Engineer: The target is a DUF7693 domain-containing protein from Methylobacterium.

Target sequence: MNDGDVLEIIRAAMAGSMKAGLVDGGSLPYDGIQAVRIGDWRIRVHLDAGSLDYIDGATAPDGRTWGYREVGGILRGMNAGERRAVQAWLDGVVPV

Starting binder: NKELEKQIEFLVKVFGSEKFLRRLHVRVYFRLEERGLGDIANALTYEKFIFLLAKYVKENGVSKKSSKELLAELVDPMASFVVKEMRQ

The predicted pose of the binder on its target:
Amino acid sequence: MNDGDVLEIIRAAMAGSMKAGLVDGGSLPYDGIQAVRIGDWRIRVHLDAGSLDYIDGATAPDGRTWGYREVGGILRGMNAGERRAVQAWLDGVVPV
Amino acid sequence: NKELEKQIEFLVKVFGSEKFLRRLHVRVYFRLEERGLGDIANALTYEKFIFLLAKYVKENGVSKKSSKELLAELVDPMASFVVKEMRQ
């Protein structure tokens, strides 16, 4: 699993193909990590000063887990417009 | 991957946390992209970055500054070092 795979999961959530929610009634920190459920995936996002900085890891529906060392976390392949769209989407994700 | 773990442990003692290492990796990646060096940036895996950063620290030392200051100051020298090392 790599950052391209994570990007496709996020794109599916943004398109409405998978439902997203903040895990365990959480909230997005100004600085830190929050798990986001997308369908049965769990994507751990790291925020720096309120902005998505990198992906810290991912957990598959079957429980397999990849950390930053495996995922790479940078979400390569996004232009500046898509990065803004991802941030706006993320800011609208509600607790579950 | 005992050698990667050893280098991460060394660098954590120097910089204080693995979070710093991840943040620096991300910033060096984007600095290489800004310089038009996308091919080098895309080849810069976290593992390769860790080994190169450890080499950089051993060769150059690190100023005793806050993590925030170091994160800002190391991006350009480290990007240049990455280019030098990966073009050999």

Analyst: Every structure here is computed, as is every verdict on whether an edit strengthens, weakens or maintains binding; none is measured.

Engineer: What happens with Glu5Met, Phe30Tyr, Asn42Ala and Tyr46Glu in the starting binder?

Analyst: They bring a large predicted loss. Originally, binder Glu5 forms a salt bridge with target Arg69, Phe30 rests against target Ile74 and Arg83, Asn42 makes a backbone hydrogen bond to target Arg76, and Tyr46 lies against target Tyr68 and Arg69. The edits touch all four binder helices, and the variant cannot be placed reliably, so no single cause emerges. The start remains the running best.

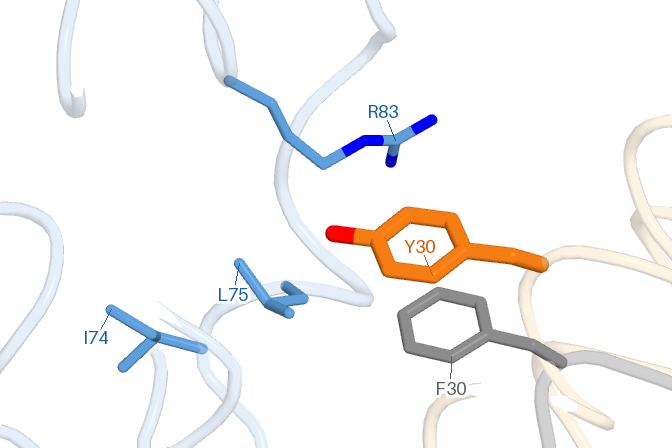
Phe30Tyr near target Ile74, Leu75 and Arg83, with the old side chain gray, the new one orange and target residues blue. Only one of the repeated predictions is pictured each time, with dashes for its possible hydrogen bonds; only those that persist from model to model count as bonds in the text.

Engineer: How about Lys19Arg alone, in the binder's second helix?

Analyst: The predicted effect is positive, and this becomes the running best. Arginine keeps lysine's hydrogen bond to His46, on a target strand, though not its packing there. Binder Arg23 now lies against His46 and Val26 against target Asp53, while binder Arg27 loses its salt bridge to Asp53. The benefit may come from this resettling along the helix.

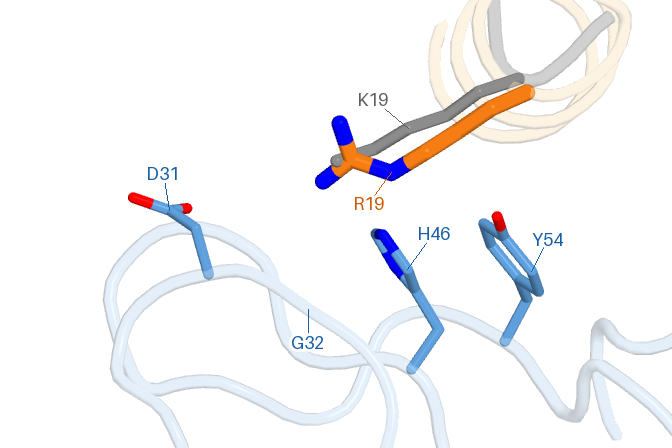
Lys19Arg beside target Asp31, Gly32, His46 and Tyr54.

Engineer: What about adding Glu5Gln, Glu18Ile, Arg27Gly and Phe30Tyr?

Analyst: That design is far inferior by the score. In the running best, binder Glu5 and Glu18 pair with target Arg69, and Arg27 with target Asp48, while Phe30 meets target Arg83. The edits remove those charges, and glycine may also loosen the second helix. These are only plausible causes, since no dependable complex is predicted.

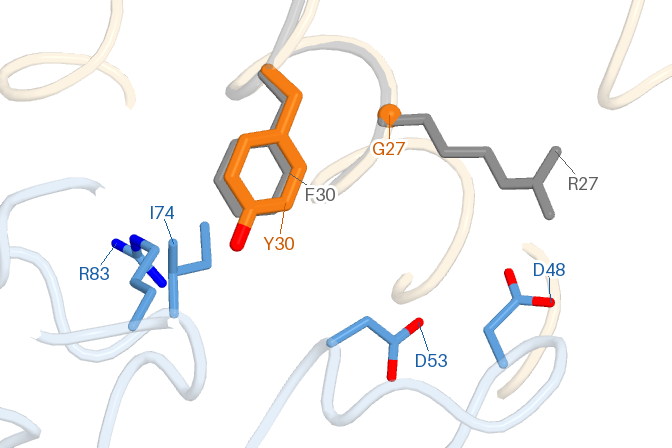
Phe30Tyr and Arg27Gly, overlaid on the earlier pose, near target Asp48, Asp53, Ile74 and Arg83.

Engineer: And Arg22Lys with Val26Thr, a turn apart on the second helix?

Analyst: The pair gives a predicted gain and is carried forward. Lysine does what arginine did, lying along target Tyr54 and Tyr68 and pairing with Asp56. Threonine, similar in size to valine, stays against target Asp53 and Tyr54, and trades contact with Ile74 for a hydrogen bond to Tyr68.

Elsewhere, binder Leu4 reaches target Arg69, Phe30 reaches Leu75, and Glu33 pairs with Arg83. Binder Ile8 and Glu18 lose their hold on Arg69, and Tyr29 leaves target Ile74. The added polar contacts may help, but neither edit can be credited alone.

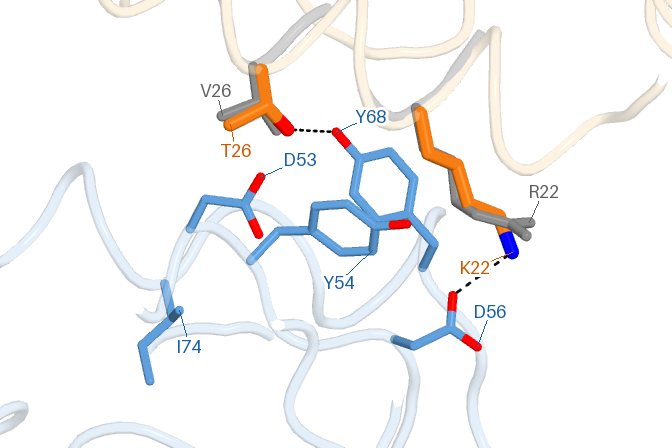
Val26Thr and Arg22Lys among target Asp53, Tyr54, Asp56, Tyr68 and Ile74.

Engineer: Where do Lys22Met, Ala41Gln and Tyr46Val lead?

Analyst: To a large predicted loss, with the binding arrangement left uncertain. Methionine resembles lysine's hydrocarbon stem but has no charge to offer target Asp56. Valine lacks the ring that binder Tyr46 sets against target Tyr68. Ala41, in the third helix, only grazed target Arg76, so the other edits look likelier causes.

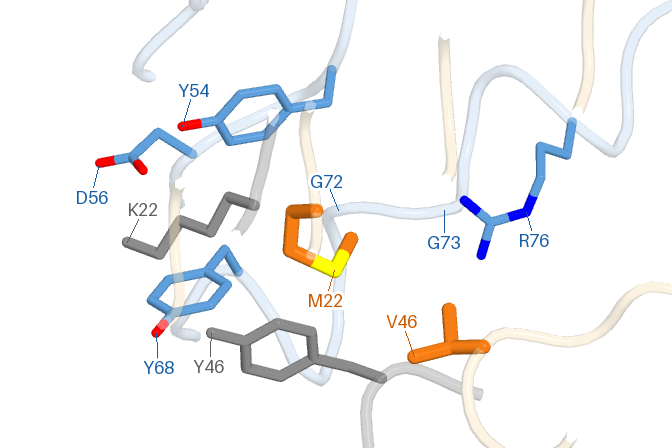
Lys22Met and Tyr46Val near target Tyr54, Asp56, Tyr68 and Arg76.

Engineer: What do Leu4Phe, Arg19Ile and His25Asn do?

Analyst: Their predicted effect is strongly negative. Phenylalanine still contacts target Arg69. Isoleucine's side chain cannot hydrogen-bond, so the link to target His46 gives way to a faint touch on Tyr54. Asparagine keeps histidine's hydrogen bond to target Tyr68 but not its packing, and binder Thr26 slips off Tyr54. The combination seems to thin out the second helix's contacts.

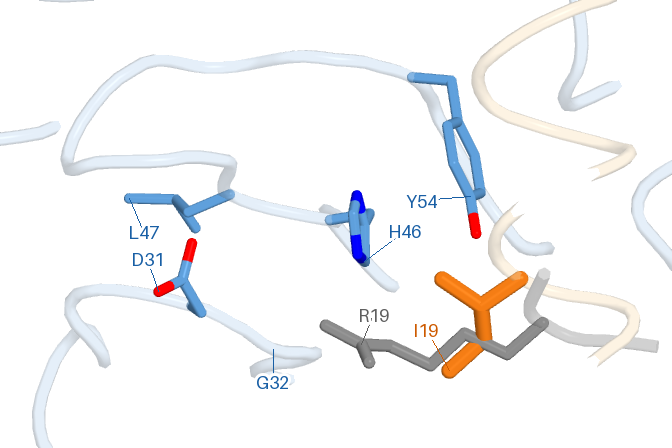
Arg19Ile near target Asp31, His46, Leu47 and Tyr54.

Engineer: Suppose the edits are Arg27His, Tyr29Gln and Leu44Trp.

Analyst: By the score, that is far inferior to the running best. Histidine, shorter and mostly neutral, loses arginine's salt bridge to target Asp48. Glutamine merely brushes target Gly73 and Ile74, whereas tyrosine lay against Arg76. In the binder loop, tryptophan loses Leu44's backbone hydrogen bond to Arg76, perhaps because its bulk shifts the loop. Binder Phe30 gains contact with Ile74, but Thr26 leaves target Asp53 and Glu33 leaves Arg83.

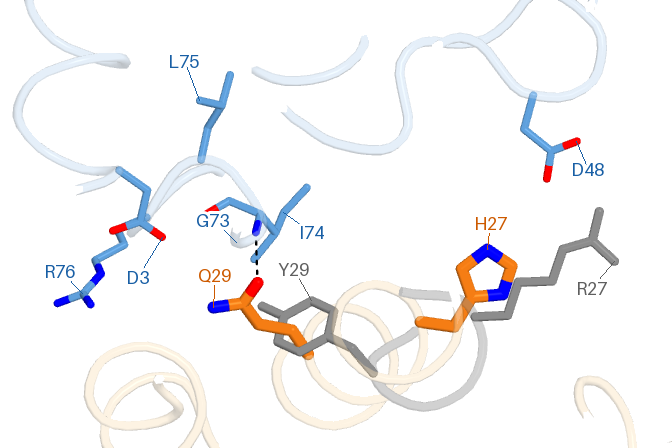
Tyr29Gln and Arg27His near target Asp48, Gly73, Ile74 and Arg76.

Engineer: What does Lys22His do by itself?

Analyst: It causes a large predicted loss. Histidine still sits against target Tyr54 and Tyr68, and adds a backbone hydrogen bond with Tyr68, but the salt bridge to Asp56 disappears. Binder Arg19, Arg23 and Phe30 also lose their links to target His46, Asp48 and Leu75, respectively, although Thr26 gains a hydrogen bond to Arg76. Since this edit stands alone, it suggests that position 22 needs a long, positive side chain to hold the helix in place.

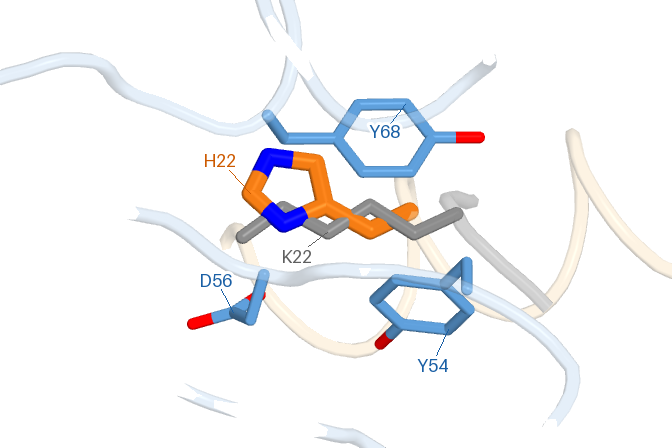
Lys22His beside target Tyr54, Asp56 and Tyr68.

Engineer: How do Glu5Asn, Lys22Glu, Tyr29His and Tyr46Asn fare?

Analyst: The predicted effect is heavily negative, and no trustworthy pose emerges. Glutamate at 22 would face target Asp56 with a like charge. Asparagine at 5 cannot form the salt bridge to target Arg69, and smaller replacements for the binder's tyrosines offer less surface to target Arg76 and Tyr68. Any of these could contribute.

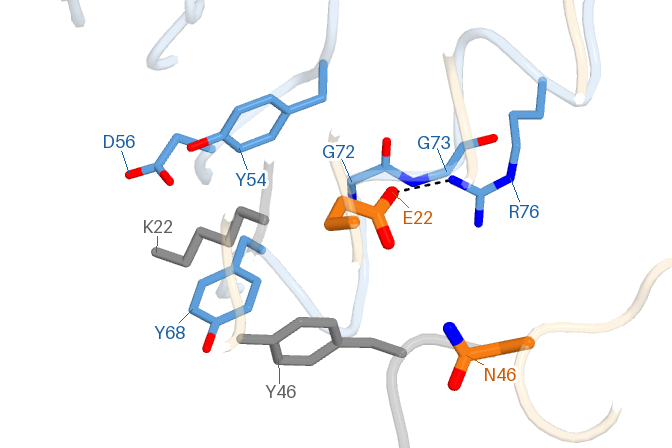
Lys22Glu and Tyr46Asn near target Tyr54, Asp56, Tyr68 and Arg76.

Engineer: What comes of Glu5Asp, Arg23Lys, His25Phe and Asn42Tyr?

Analyst: This design is superior by the score and becomes the running best. Aspartate preserves the salt bridge to target Arg69. Lys23 pairs with Asp31 in a target loop instead of Asp48, while lying against His46 and Asp48. Asn42 had only skimmed target Arg76; tyrosine lies against it and makes a backbone hydrogen bond.

There are costs. Phe25 gives up histidine's hydrogen bond and packing with target Tyr68, and binder Thr26 loses its Tyr68 hydrogen bond and Tyr54 contact. The fuller grip on Arg76 may outweigh these, though the edits cannot be separated.

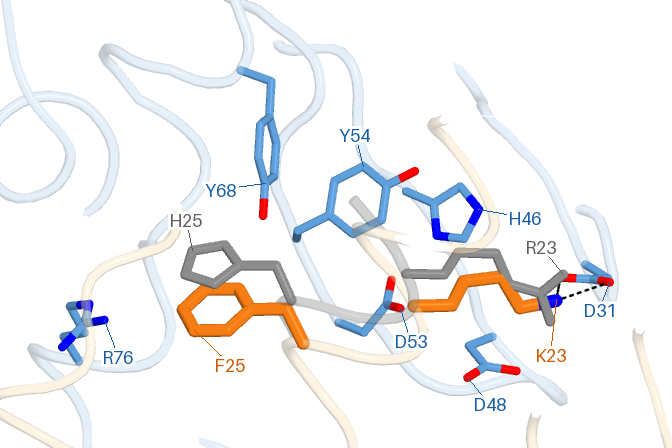
Arg23Lys and His25Phe near target Asp31, His46, Asp48, Tyr68 and Arg76.

Engineer: And Arg19Glu, Lys23Arg and Phe30Leu, all on the second helix?

Analyst: Together they yield a predicted gain, and all are kept. By now Arg19 engages target Asp31 as well as His46. Glutamate lets go of Asp31 but retains the hydrogen bond and packing with His46. The restored Arg23 pairs with both Asp31 and Asp48, which its broad charged tip suits, perhaps making a positive charge at 19 unnecessary. Leucine keeps phenylalanine's hydrophobic contact with target Leu75 and drops the one with Arg83.

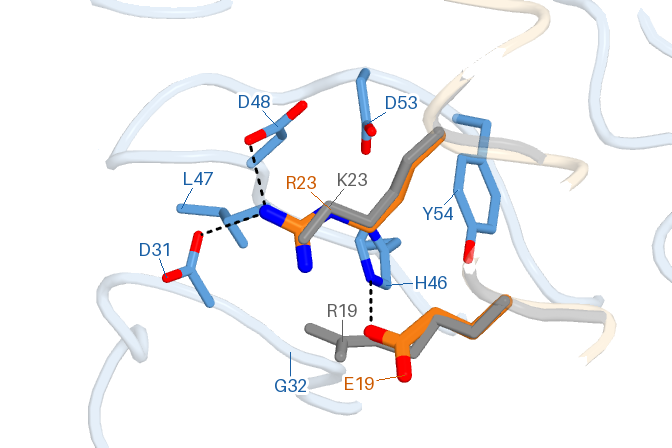
Lys23Arg and Arg19Glu near target Asp31, His46, Asp48 and Tyr54.

Engineer: What about Glu18Ser, Glu19Lys, Thr26Ile and Glu33Asp?

Analyst: A large predicted loss follows, without a reliable complex to inspect. Binder Glu18 had little contact with target Arg69, and lysine at 19 bonded to target His46 in the starting design. Isoleucine might crowd target Asp53, where Thr26 rests, and aspartate might fall short of target Arg83, Glu33's partner. The old contacts don't settle the cause.

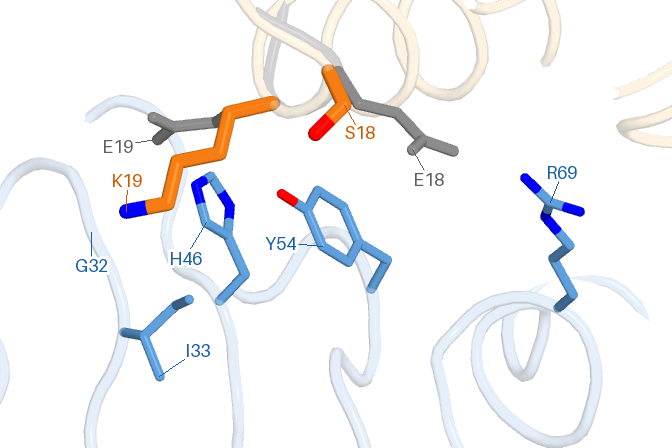
Glu19Lys and Glu18Ser, overlaid on the earlier pose, near target His46, Tyr54 and Arg69.

Engineer: How does a design with Glu19Arg, Leu44Trp, Thr45Gln and Tyr46Thr compare?

Analyst: It is far inferior by the score, and its placement is unresolved. Arginine at 19 suited target His46 earlier, so suspicion falls more on the loop and the start of the fourth helix. There, binder Leu44 makes a backbone hydrogen bond to target Arg76, Thr45 brushes that residue, and Tyr46 meets target Tyr68. Adding loop bulk while removing the ring may upset both sites.

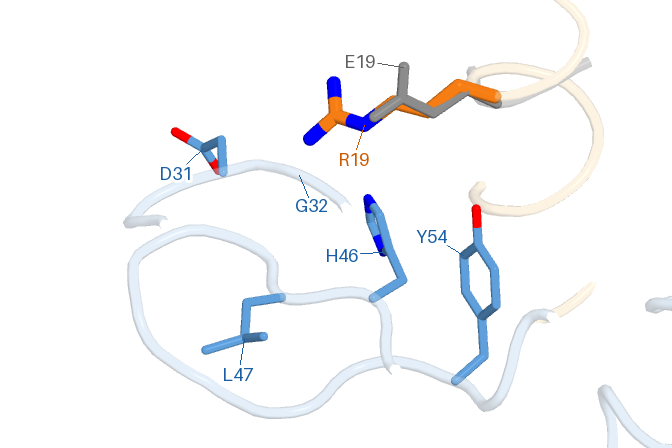
Glu19Arg near target Asp31, Gly32, His46 and Tyr54.

Engineer: What is the effect of Asp5Glu, Phe25Thr and Arg27Glu?

Analyst: Strongly negative, by prediction. Glu27 puts a negative charge beside target Asp48, where arginine made a salt bridge, so repulsion is a likely contributor. Glu5 now only grazes target Arg69, and Thr25, like phenylalanine, hardly meets Tyr68. Binder Arg23 loses target Asp31, and Leu44 loses Arg76. New contacts from binder Ile8 and Glu18 to Arg69, and from Thr26 to the backbone of target Asp53, apparently don't compensate.

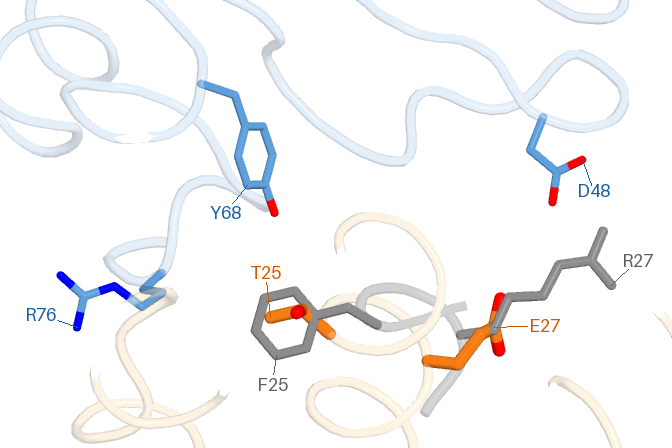
Arg27Glu and Phe25Thr near target Asp48, Tyr68 and Arg76.

Engineer: And if the edits are Tyr29Lys, Leu44Phe and Tyr46Val?

Analyst: The predicted loss is large, and the binder finds no convincing position. Lysine would put a positive charge where Tyr29 lies against target Arg76. Phenylalanine enlarges the loop residue that makes a backbone bond to that arginine, and valine removes the ring beside target Tyr68. Their separate effects are unknown.

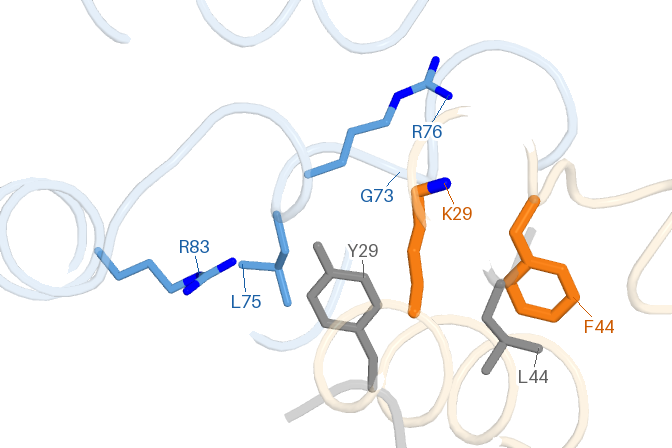
Tyr29Lys and Leu44Phe near target Gly73, Leu75, Arg76 and Arg83.

Engineer: What do Lys22Glu, Arg23Lys and Tyr29Trp give?

Analyst: A design far inferior by the score, with no dependable pose. Reversing the charge that faces target Asp56 is the leading suspect, given the loss with Lys22His alone. Lysine at 23 was tolerated before, but may not span target Asp31 and Asp48 as arginine does. Tryptophan could fit less well against target Arg76.

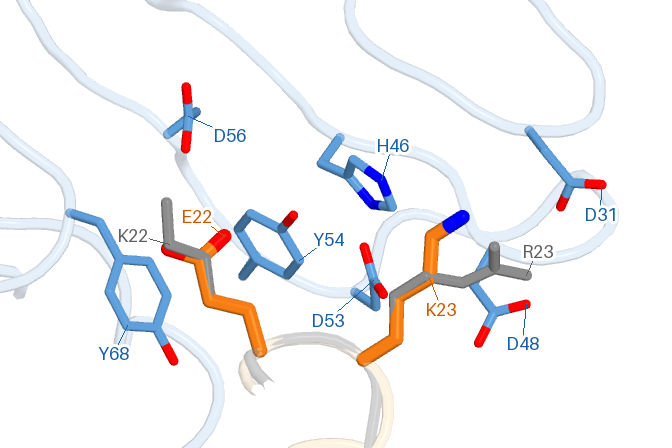
Arg23Lys and Lys22Glu, overlaid on the earlier pose, near target Asp31, Asp48, Tyr54, Asp56 and Tyr68.

Engineer: How about Phe25Asp, Leu44Ala and Tyr46His?

Analyst: The predicted effect is sharply negative. Asp25 gains a salt bridge to target Arg76, which phenylalanine only skimmed, and binder Tyr29 gains a hydrogen bond to that arginine's backbone. His46 of the binder still meets target Tyr68. However, the backbone hydrogen bonds from binder positions 42 and 44 to Arg76 both vanish. A new salt bridge may be a poor exchange for that arrangement.

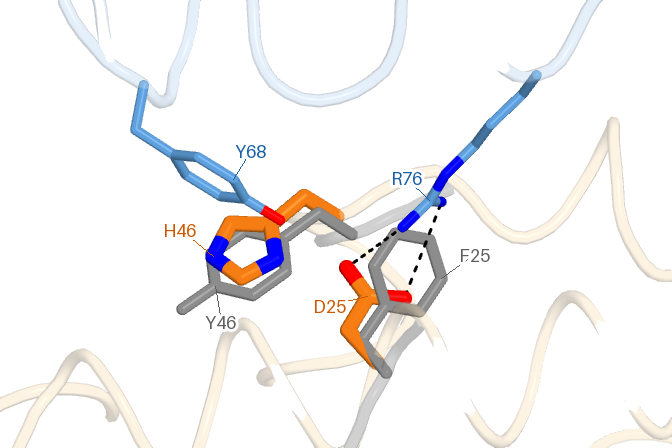
Phe25Asp and Tyr46His beside target Tyr68 and Arg76.

Engineer: Which design is best overall?

Analyst: The one produced by Arg19Glu, Lys23Arg and Phe30Leu. It is far superior to the start by the score, and its interface is confidently predicted. Its net edits are Glu5Asp, Lys19Glu, Arg22Lys, His25Phe, Val26Thr, Phe30Leu and Asn42Tyr.

Final binder: NKELDKQIEFLVKVFGSEEFLKRLFTRVYLRLEERGLGDIAYALTYEKFIFLLAKYVKENGVSKKSSKELLAELVDPMASFVVKEMRQ

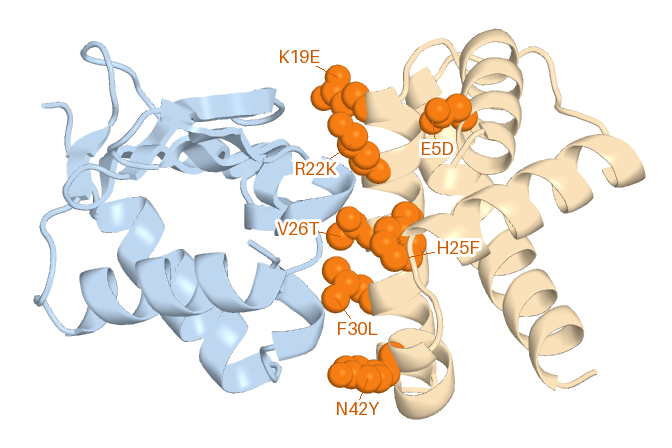
The whole final complex, with the target pale blue, the binder pale orange and side chains that differ from the start as orange spheres.

Engineer: What does this target want from a binder?

Analyst: The predictions favor a second helix that presents long, positive side chains to the target's aspartates: Lys22 to Asp56 while lying along Tyr54 and Tyr68, Arg23 to Asp31 and Asp48, and Arg27 to Asp48. They favor a hydrogen-bonding side chain at binder position 19, of either charge, for target His46, a compact Thr26 against Asp53, and a hydrophobic residue at 30 against Leu75.

The target's Arg69 and Arg83 are matched by the binder's acidic Asp5 and Glu33, with Leu4 also against Arg69. Target Arg76 is held by the binder's Tyr29 and Tyr42 and by backbone hydrogen bonds involving positions 42 and 44, while binder Tyr46 meets target Tyr68.

The predictions disfavor removing or reversing the positive charge at 22 or 27, and replacing Tyr29, Leu44 or Tyr46. Only position 22 has an isolated edit behind that warning; the rest come from combined edits and are less certain.